# Nanobody variants against 2,3-dihydro-2,3-dihydroxybenzoate dehydrogenase

The target is 2,3-dihydro-2,3-dihydroxybenzoate dehydrogenase from Burkholderiales.

Target sequence: MSLSTFEGKSVLVVGGGTRDGIGFATAQMLAEQGARIALADLDGERVRELVADLPGGERHSAHALDVTDEAAIAHVVEAVVQNHGALDGLVVAAGLYSPESFTTTSRATWDRMFAVNATGAFLVSQTVAKHMLERGRGRIVLVASIGARQPQLTAAAYGASKAAVIQLGRYMALELARKNITVNIVCPGSTATSMMGTDPVRHEIAINGNLAQWRLGIPLGRMAQAADQAAAITFLLGETGRHITGQVVTVDGGQSFL

Starting nanobody, numbered sequentially along the chain: QLQLQESGPGLVKPSETLSLTCTVSGGSVSGVGFSWGWIRQPPGKGLEWIGHIDDDGKTAYEPSLENRVTISVDTSKNQFSLKLSSVTAADTAVYYCARIDYATESYHRGQGTLVTVSS

All structures and binding outcomes described here come from computation, not from measurement.

Mutant 1. What do p.Gly31Asp, p.Thr104Ser and p.Tyr107Leu do to the starting binder, our first reference? Prediction: the mutant ranks about the same, so the reference stays. In CDR3, Leu107 still rests against target Val201 and Arg202 but lacks the tyrosine's hydrogen bond to Asp199. Ser104 stays against target Tyr97 and adds a backbone hydrogen bond to Arg202, while Asp31 only grazes the target. Small gains and losses may cancel.

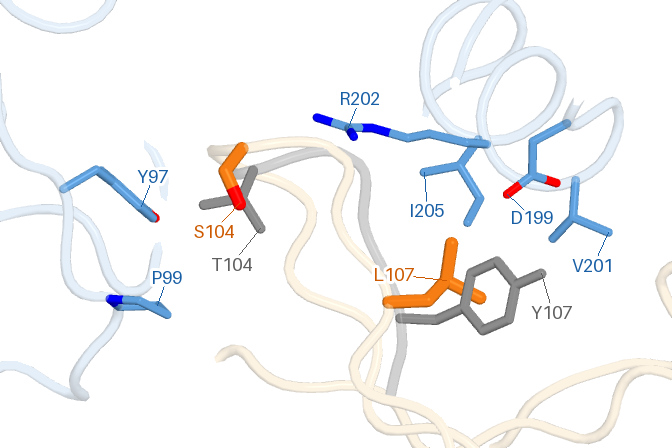
Binder edits p.Tyr107Leu and p.Thr104Ser, with old side chains in gray, new ones in orange, and target residues including Tyr97, Asp199, Val201 and Arg202 in blue. In every panel, a dashed line is a polar contact in that particular model; a bond that most other predictions lack is treated as absent in the text.

Mutant 2. How does the binder respond to p.His52Gly in CDR2? Prediction: it ranks lower, and the edit is dropped. His52 only brushes target Asn210, and the mutant cannot be placed reliably, so contacts do not explain the result. Glycine might loosen the binder's local structure.

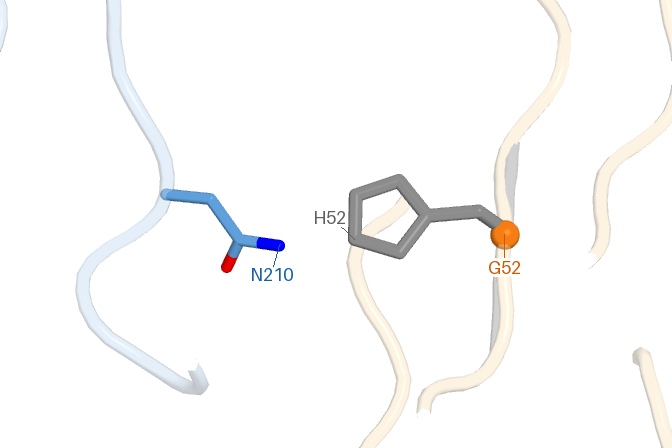
Binder edit p.His52Gly with target Asn210.

Mutant 3. What happens when p.Glu105Asp shortens an acidic side chain in CDR3? Prediction: the calculation favors it, and it becomes the reference. Asp105 keeps the hydrogen bond to target Ser190, the salt bridge with Arg215 and the packing against Ala206, while giving up other contacts, including those with Gln255 and Ile205. Hydrogen bonds also appear from the backbone of binder Gly33 to target Gln213, and from binder Asp101 to target Tyr97. The shorter acid may reach its main partners while letting the loops settle better.

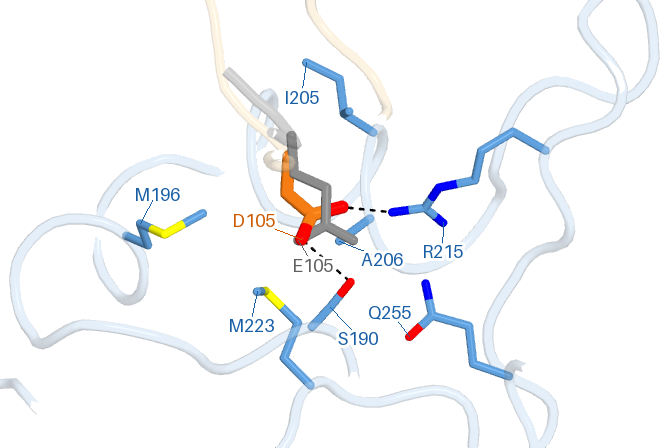
Binder edit p.Glu105Asp with target Ser190, Ile205, Ala206, Arg215 and Gln255.

Mutant 4. Where does a CDR3 carrying p.Arg99Tyr, p.Asp105Ile and p.Ser106Trp rank? Prediction: far lower, leaving the reference in place. No dependable complex emerges. Binder Arg99 and Ser106 make little contact in the reference, whereas Asp105 pairs with target Ser190 and Arg215 in a way isoleucine cannot. That loss is a plausible cause, though either new aromatic ring could contribute.

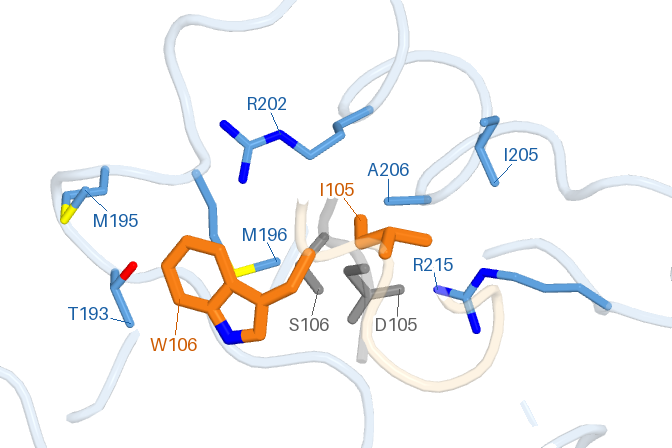
Binder edits p.Asp105Ile and p.Ser106Trp with target Arg202, Ile205, Ala206 and Arg215.

Mutant 5. What is the effect of p.Phe34Val in CDR1? Prediction: computed affinity decreases, so Phe34 stays. Its ring lies against target Pro99 and Thr154, whereas valine merely skims Gln213. Binder Val32 and Asp101 also lose hydrogen bonds to the target, suggesting that the ring both covers a patch of surface and steadies the contacts around it.

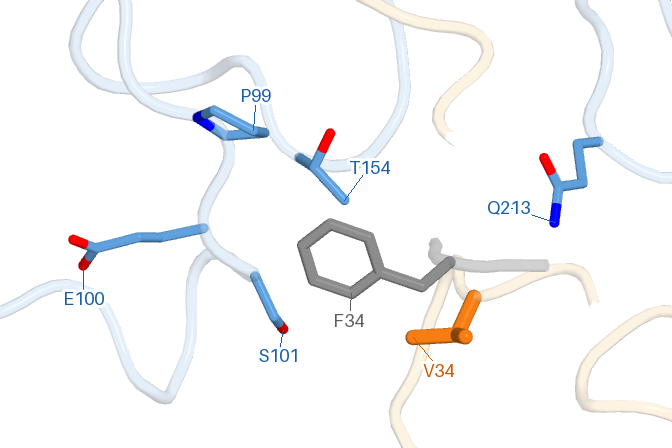
Binder edit p.Phe34Val with target Pro99, Ser101, Thr154 and Gln213.

Mutant 6. How does p.Asp101Leu, an exchange of charge for hydrocarbon in CDR3, compare? Prediction: the ranking is essentially unchanged, and the reference keeps Asp101. Leucine forfeits the hydrogen bonds to target Tyr97 and Thr154 but sits against Pro99 and Thr154. Nonpolar contact seems to compensate for the polar bonds here.

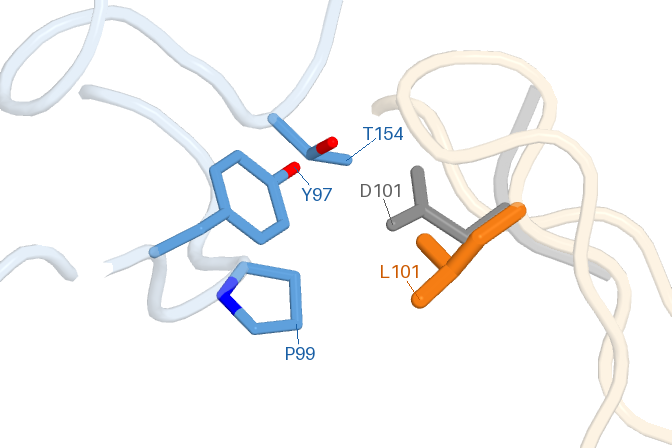
Binder edit p.Asp101Leu with target Tyr97, Pro99 and Thr154.

Mutant 7. What comes of combining p.Asp54Tyr, p.Asp105Glu and p.Tyr107Leu? Prediction: the set is strongly disfavored and is not kept. In the reference, these positions hydrogen-bond to target Asn210, Ser190 and Asp199, respectively, but the mutant has no trustworthy placement to compare. Glu105 and Leu107 occur together without penalty in mutant 1, so suspicion falls on the bulky Tyr54, although its effect is not isolated.

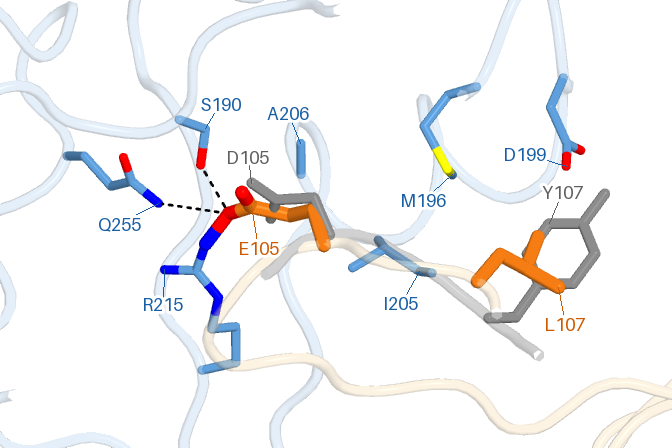
Binder edits p.Asp105Glu and p.Tyr107Leu with target Ser190, Asp199, Ile205 and Arg215.

Mutant 8. How do p.Ser35Asn, p.Arg99Tyr and p.Tyr107Arg fare together? Prediction: modelled binding is much weaker, and the reference stands. Before the edits, binder Ser35 hydrogen-bonds to target Gln213, and binder Tyr107 lies against target Asp199, Val201 and Arg202. An arginine near Arg202 could be repelled, but the new complex is too uncertain to assign blame.

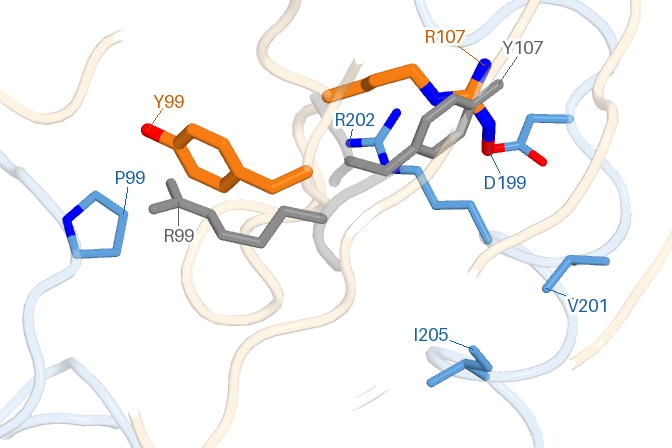
Binder edits p.Tyr107Arg and p.Arg99Tyr with target Pro99, Asp199, Val201 and Arg202.

Mutant 9. What does p.Thr104Phe do in CDR3? Prediction: computed affinity increases, making this the new reference. Threonine packs only against target Tyr97, while phenylalanine also reaches Pro99, Ala155 and Tyr158. The ring appears to fill a largely nonpolar pocket, outweighing the lost hydrogen bond between binder Asp101 and target Tyr97.

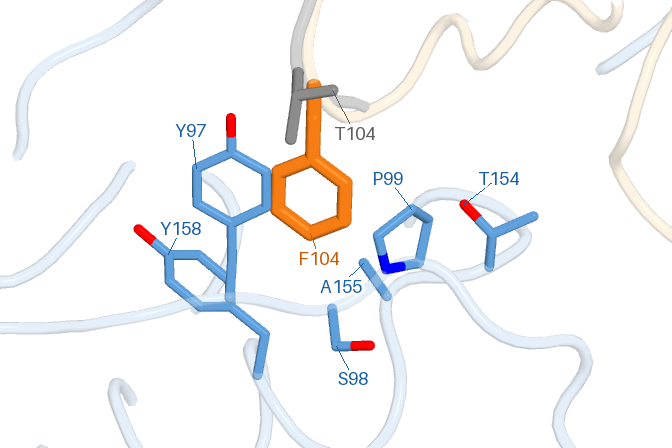
Binder edit p.Thr104Phe with target Tyr97, Pro99, Ala155 and Tyr158.

Mutant 10. How does the calculation treat p.Asp105Val? Prediction: the mutant ranks far lower and is set aside. Valine nestles against target Arg202, Ile205 and Ala206 but cannot make the Ser190 hydrogen bond or the Arg215 salt bridge. Binder Gly33 and Ser35 also lose their bonds to target Gln213. Unlike at binder position 101, packing seems a poor substitute for the carboxylate.

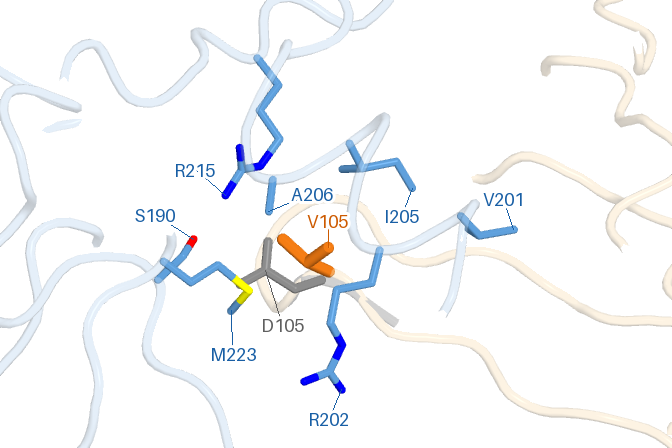
Binder edit p.Asp105Val with target Ser190, Arg202, Ile205, Ala206 and Arg215.

Mutant 11. What follows from p.Ala60Lys in CDR2? Prediction: modelled binding is about the same, so the reference is unchanged. Alanine has no consistent contact with the target, while lysine reaches the backbone of target Gly209 with a hydrogen bond. That bond may only just repay the cost of ordering a flexible side chain and displacing its water.

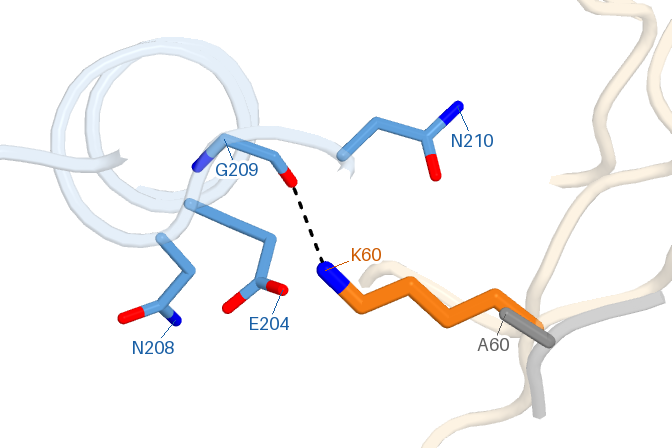
Binder edit p.Ala60Lys with target Glu204, Asn208, Gly209 and Asn210.

Mutant 12. What if p.Ala60Lys comes with p.Gly31Thr and p.Asp54Asn? Prediction: this mutant ranks higher, and all three edits enter the reference. Lys60 again bonds to target Gly209, and Thr31 lightly touches target Ser101 and Thr104. Asn54 preserves the aspartate's hydrogen bond to target Asn210 and its packing against Gln213, and binder Ser35 gains a bond to Asn210 too. A neutral amide may suit this polar cluster, but the gain belongs to the combination.

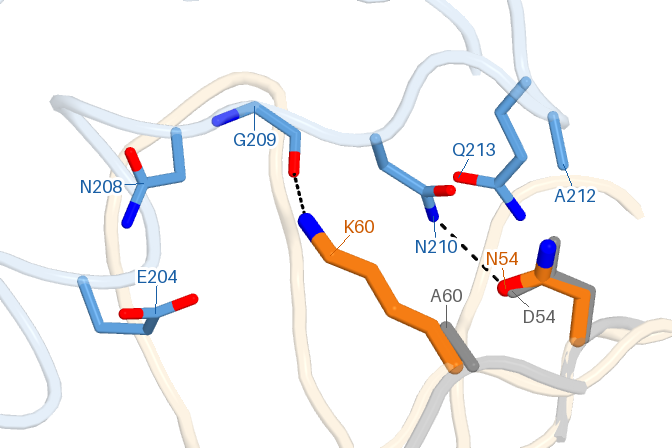
Binder edits p.Asp54Asn and p.Ala60Lys with target Gly209, Asn210 and Gln213.

Mutant 13. What is the result of p.Tyr102Asn, p.Phe104Tyr and p.Ser106Met in CDR3? Prediction: the mutant is expected to bind far worse, and none of its edits is kept. Asn102 finds target Leu153 and the Gln213 backbone but abandons Ile205, Gly209 and Asn210. Tyr104 hydrogen-bonds to target Tyr158 but loses Pro99 and Ala155, while Met106 settles against target Tyr97. The new contacts probably fail to replace the lost ring packing, though the edits cannot be judged separately.

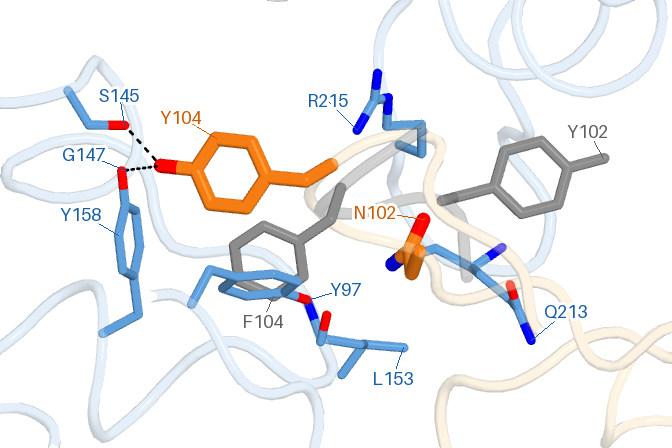
Binder edits p.Tyr102Asn and p.Phe104Tyr with target Tyr97, Leu153, Tyr158, Gln213 and Arg215.

Mutant 14. Where do p.Phe34Tyr, p.Asn54Tyr and p.Phe104Ser leave the binder? Prediction: it ranks far below the reference, which is retained. There is no convincing binding arrangement to inspect. Serine is presumably too small for the pocket that binder Phe104 occupies, and the tyrosines may fit poorly by target Pro99 and Asn210, but any of these could be responsible.

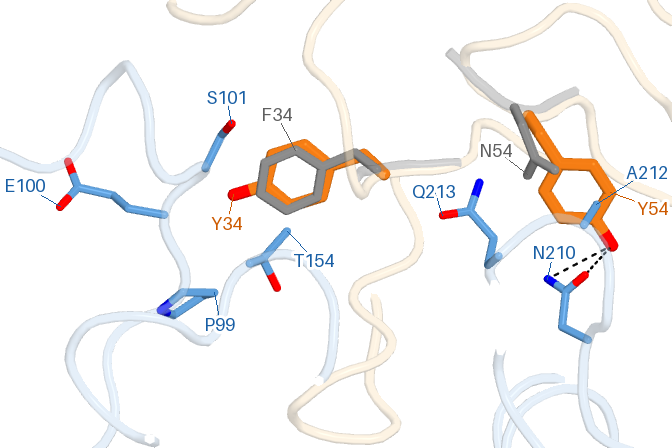
Binder edits p.Phe34Tyr and p.Asn54Tyr with target Pro99, Thr154, Asn210 and Gln213.

Mutant 15. What does p.Tyr107Arg do alone? Prediction: computed affinity decreases sharply, so Tyr107 remains. Tyrosine hydrogen-bonds to target Asp199 and lies against Val201 and Arg202, whereas arginine finds no lasting partner. The binder shifts, and its Val32, Ser35 and Asp101 lose hydrogen bonds. Since leucine is tolerated in mutant 1, lost packing or the added positive charge is a likelier cause than the missing hydroxyl.

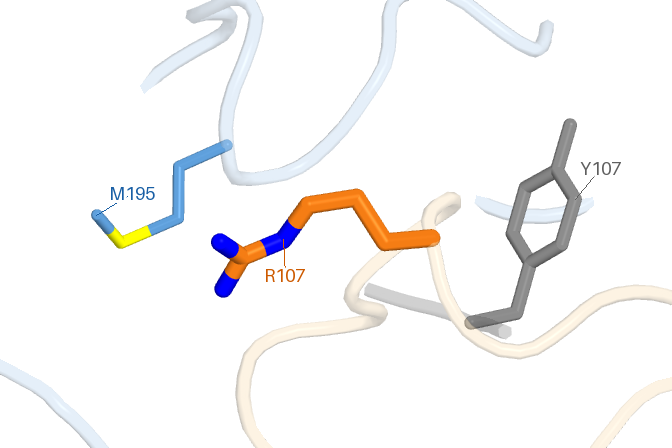
Binder edit p.Tyr107Arg with target Met195, the old binder laid onto the new pose.

Mutant 16. How does p.Phe104Asp compare with the reference? Prediction: it is disfavored by the calculation and is not adopted. Aspartate keeps contact with target Tyr97 but loses Pro99, Ala155 and Tyr158. Binder Asp101 regains its hydrogen bond to target Tyr97, apparently too little to offset putting a small, charged group at a nonpolar pocket.

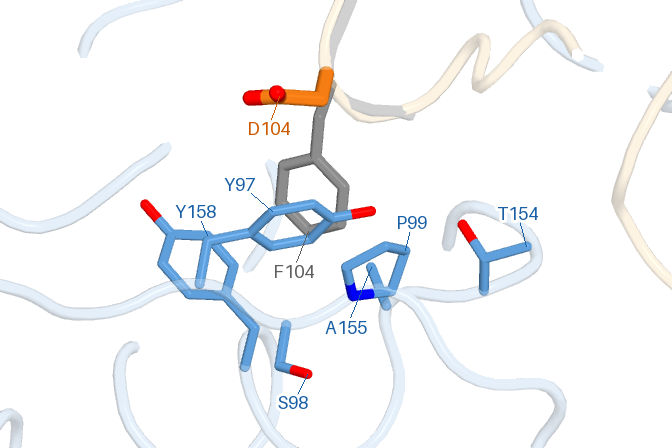
Binder edit p.Phe104Asp with target Tyr97, Pro99, Ala155 and Tyr158.

Mutant 17. What does p.Asp105Glu do in the present reference? Prediction: modelled binding is weaker, and Asp105 is kept. Glutamate retains the bonds to target Ser190, Arg202 and Arg215 and adds packing against Ser190 and Ile205, yet binder Ser35 loses its bond to target Asn210. As mutant 3 also suggests, the longer side chain may seat the rest of the binder less well.

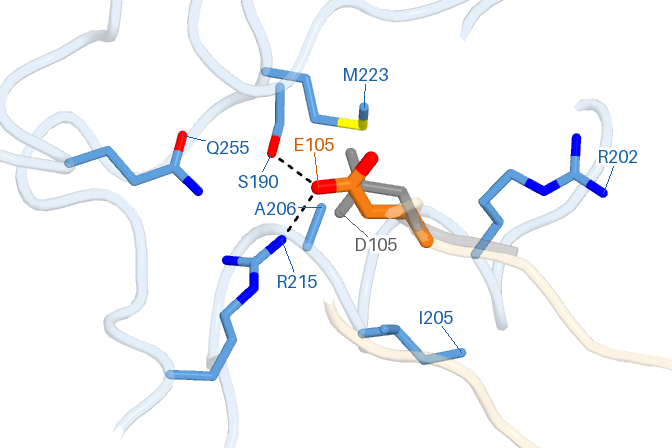
Binder edit p.Asp105Glu with target Ser190, Arg202, Ile205 and Arg215.

The best design overall is mutant 12, which differs from the start by p.Gly31Thr, p.Asp54Asn, p.Ala60Lys, p.Thr104Phe and p.Glu105Asp. It is predicted to bind far better than the starting nanobody, with moderate confidence in the modelled interface.

Final sequence: QLQLQESGPGLVKPSETLSLTCTVSGGSVSTVGFSWGWIRQPPGKGLEWIGHINDDGKTKYEPSLENRVTISVDTSKNQFSLKLSSVTAADTAVYYCARIDYAFDSYHRGQGTLVTVSS

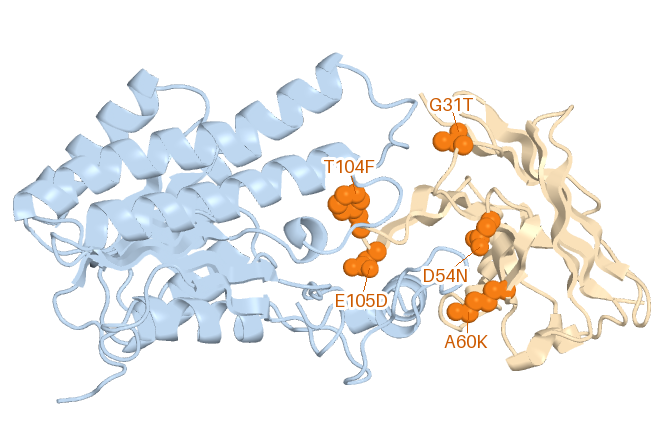
The whole final complex, with the target in pale blue, the binder in pale orange and the side chains that differ from the start as orange spheres.

What does this target want from a binder? The predictions favor a CDR3 that combines ring packing with a well-placed negative charge. Binder position 104 does best with phenylalanine, set among target Tyr97, Pro99, Ala155 and Tyr158. Position 105 calls for an acid facing target Ser190 and Arg215, with aspartate ahead of glutamate. Position 107 suits an uncharged side chain, such as tyrosine, that lies against target Val201 and Arg202. Binder Tyr102 spans target Ile205, Gly209, Asn210 and Arg215 and looks worth keeping, though it is never edited alone, while position 101 accepts either aspartate or leucine.

Outside CDR3, the predictions favor binder Phe34 against target Pro99 and Thr154, along with Thr31, Asn54 and Lys60 as a set, the latter two engaging the target loop from Gly209 to Gln213. They disfavor valine at binder positions 34 and 105, glycine at 52, aspartate at 104 and arginine at 107. Tyrosine at 54 or 99 also warrants caution, although the evidence against each comes only from combined edits.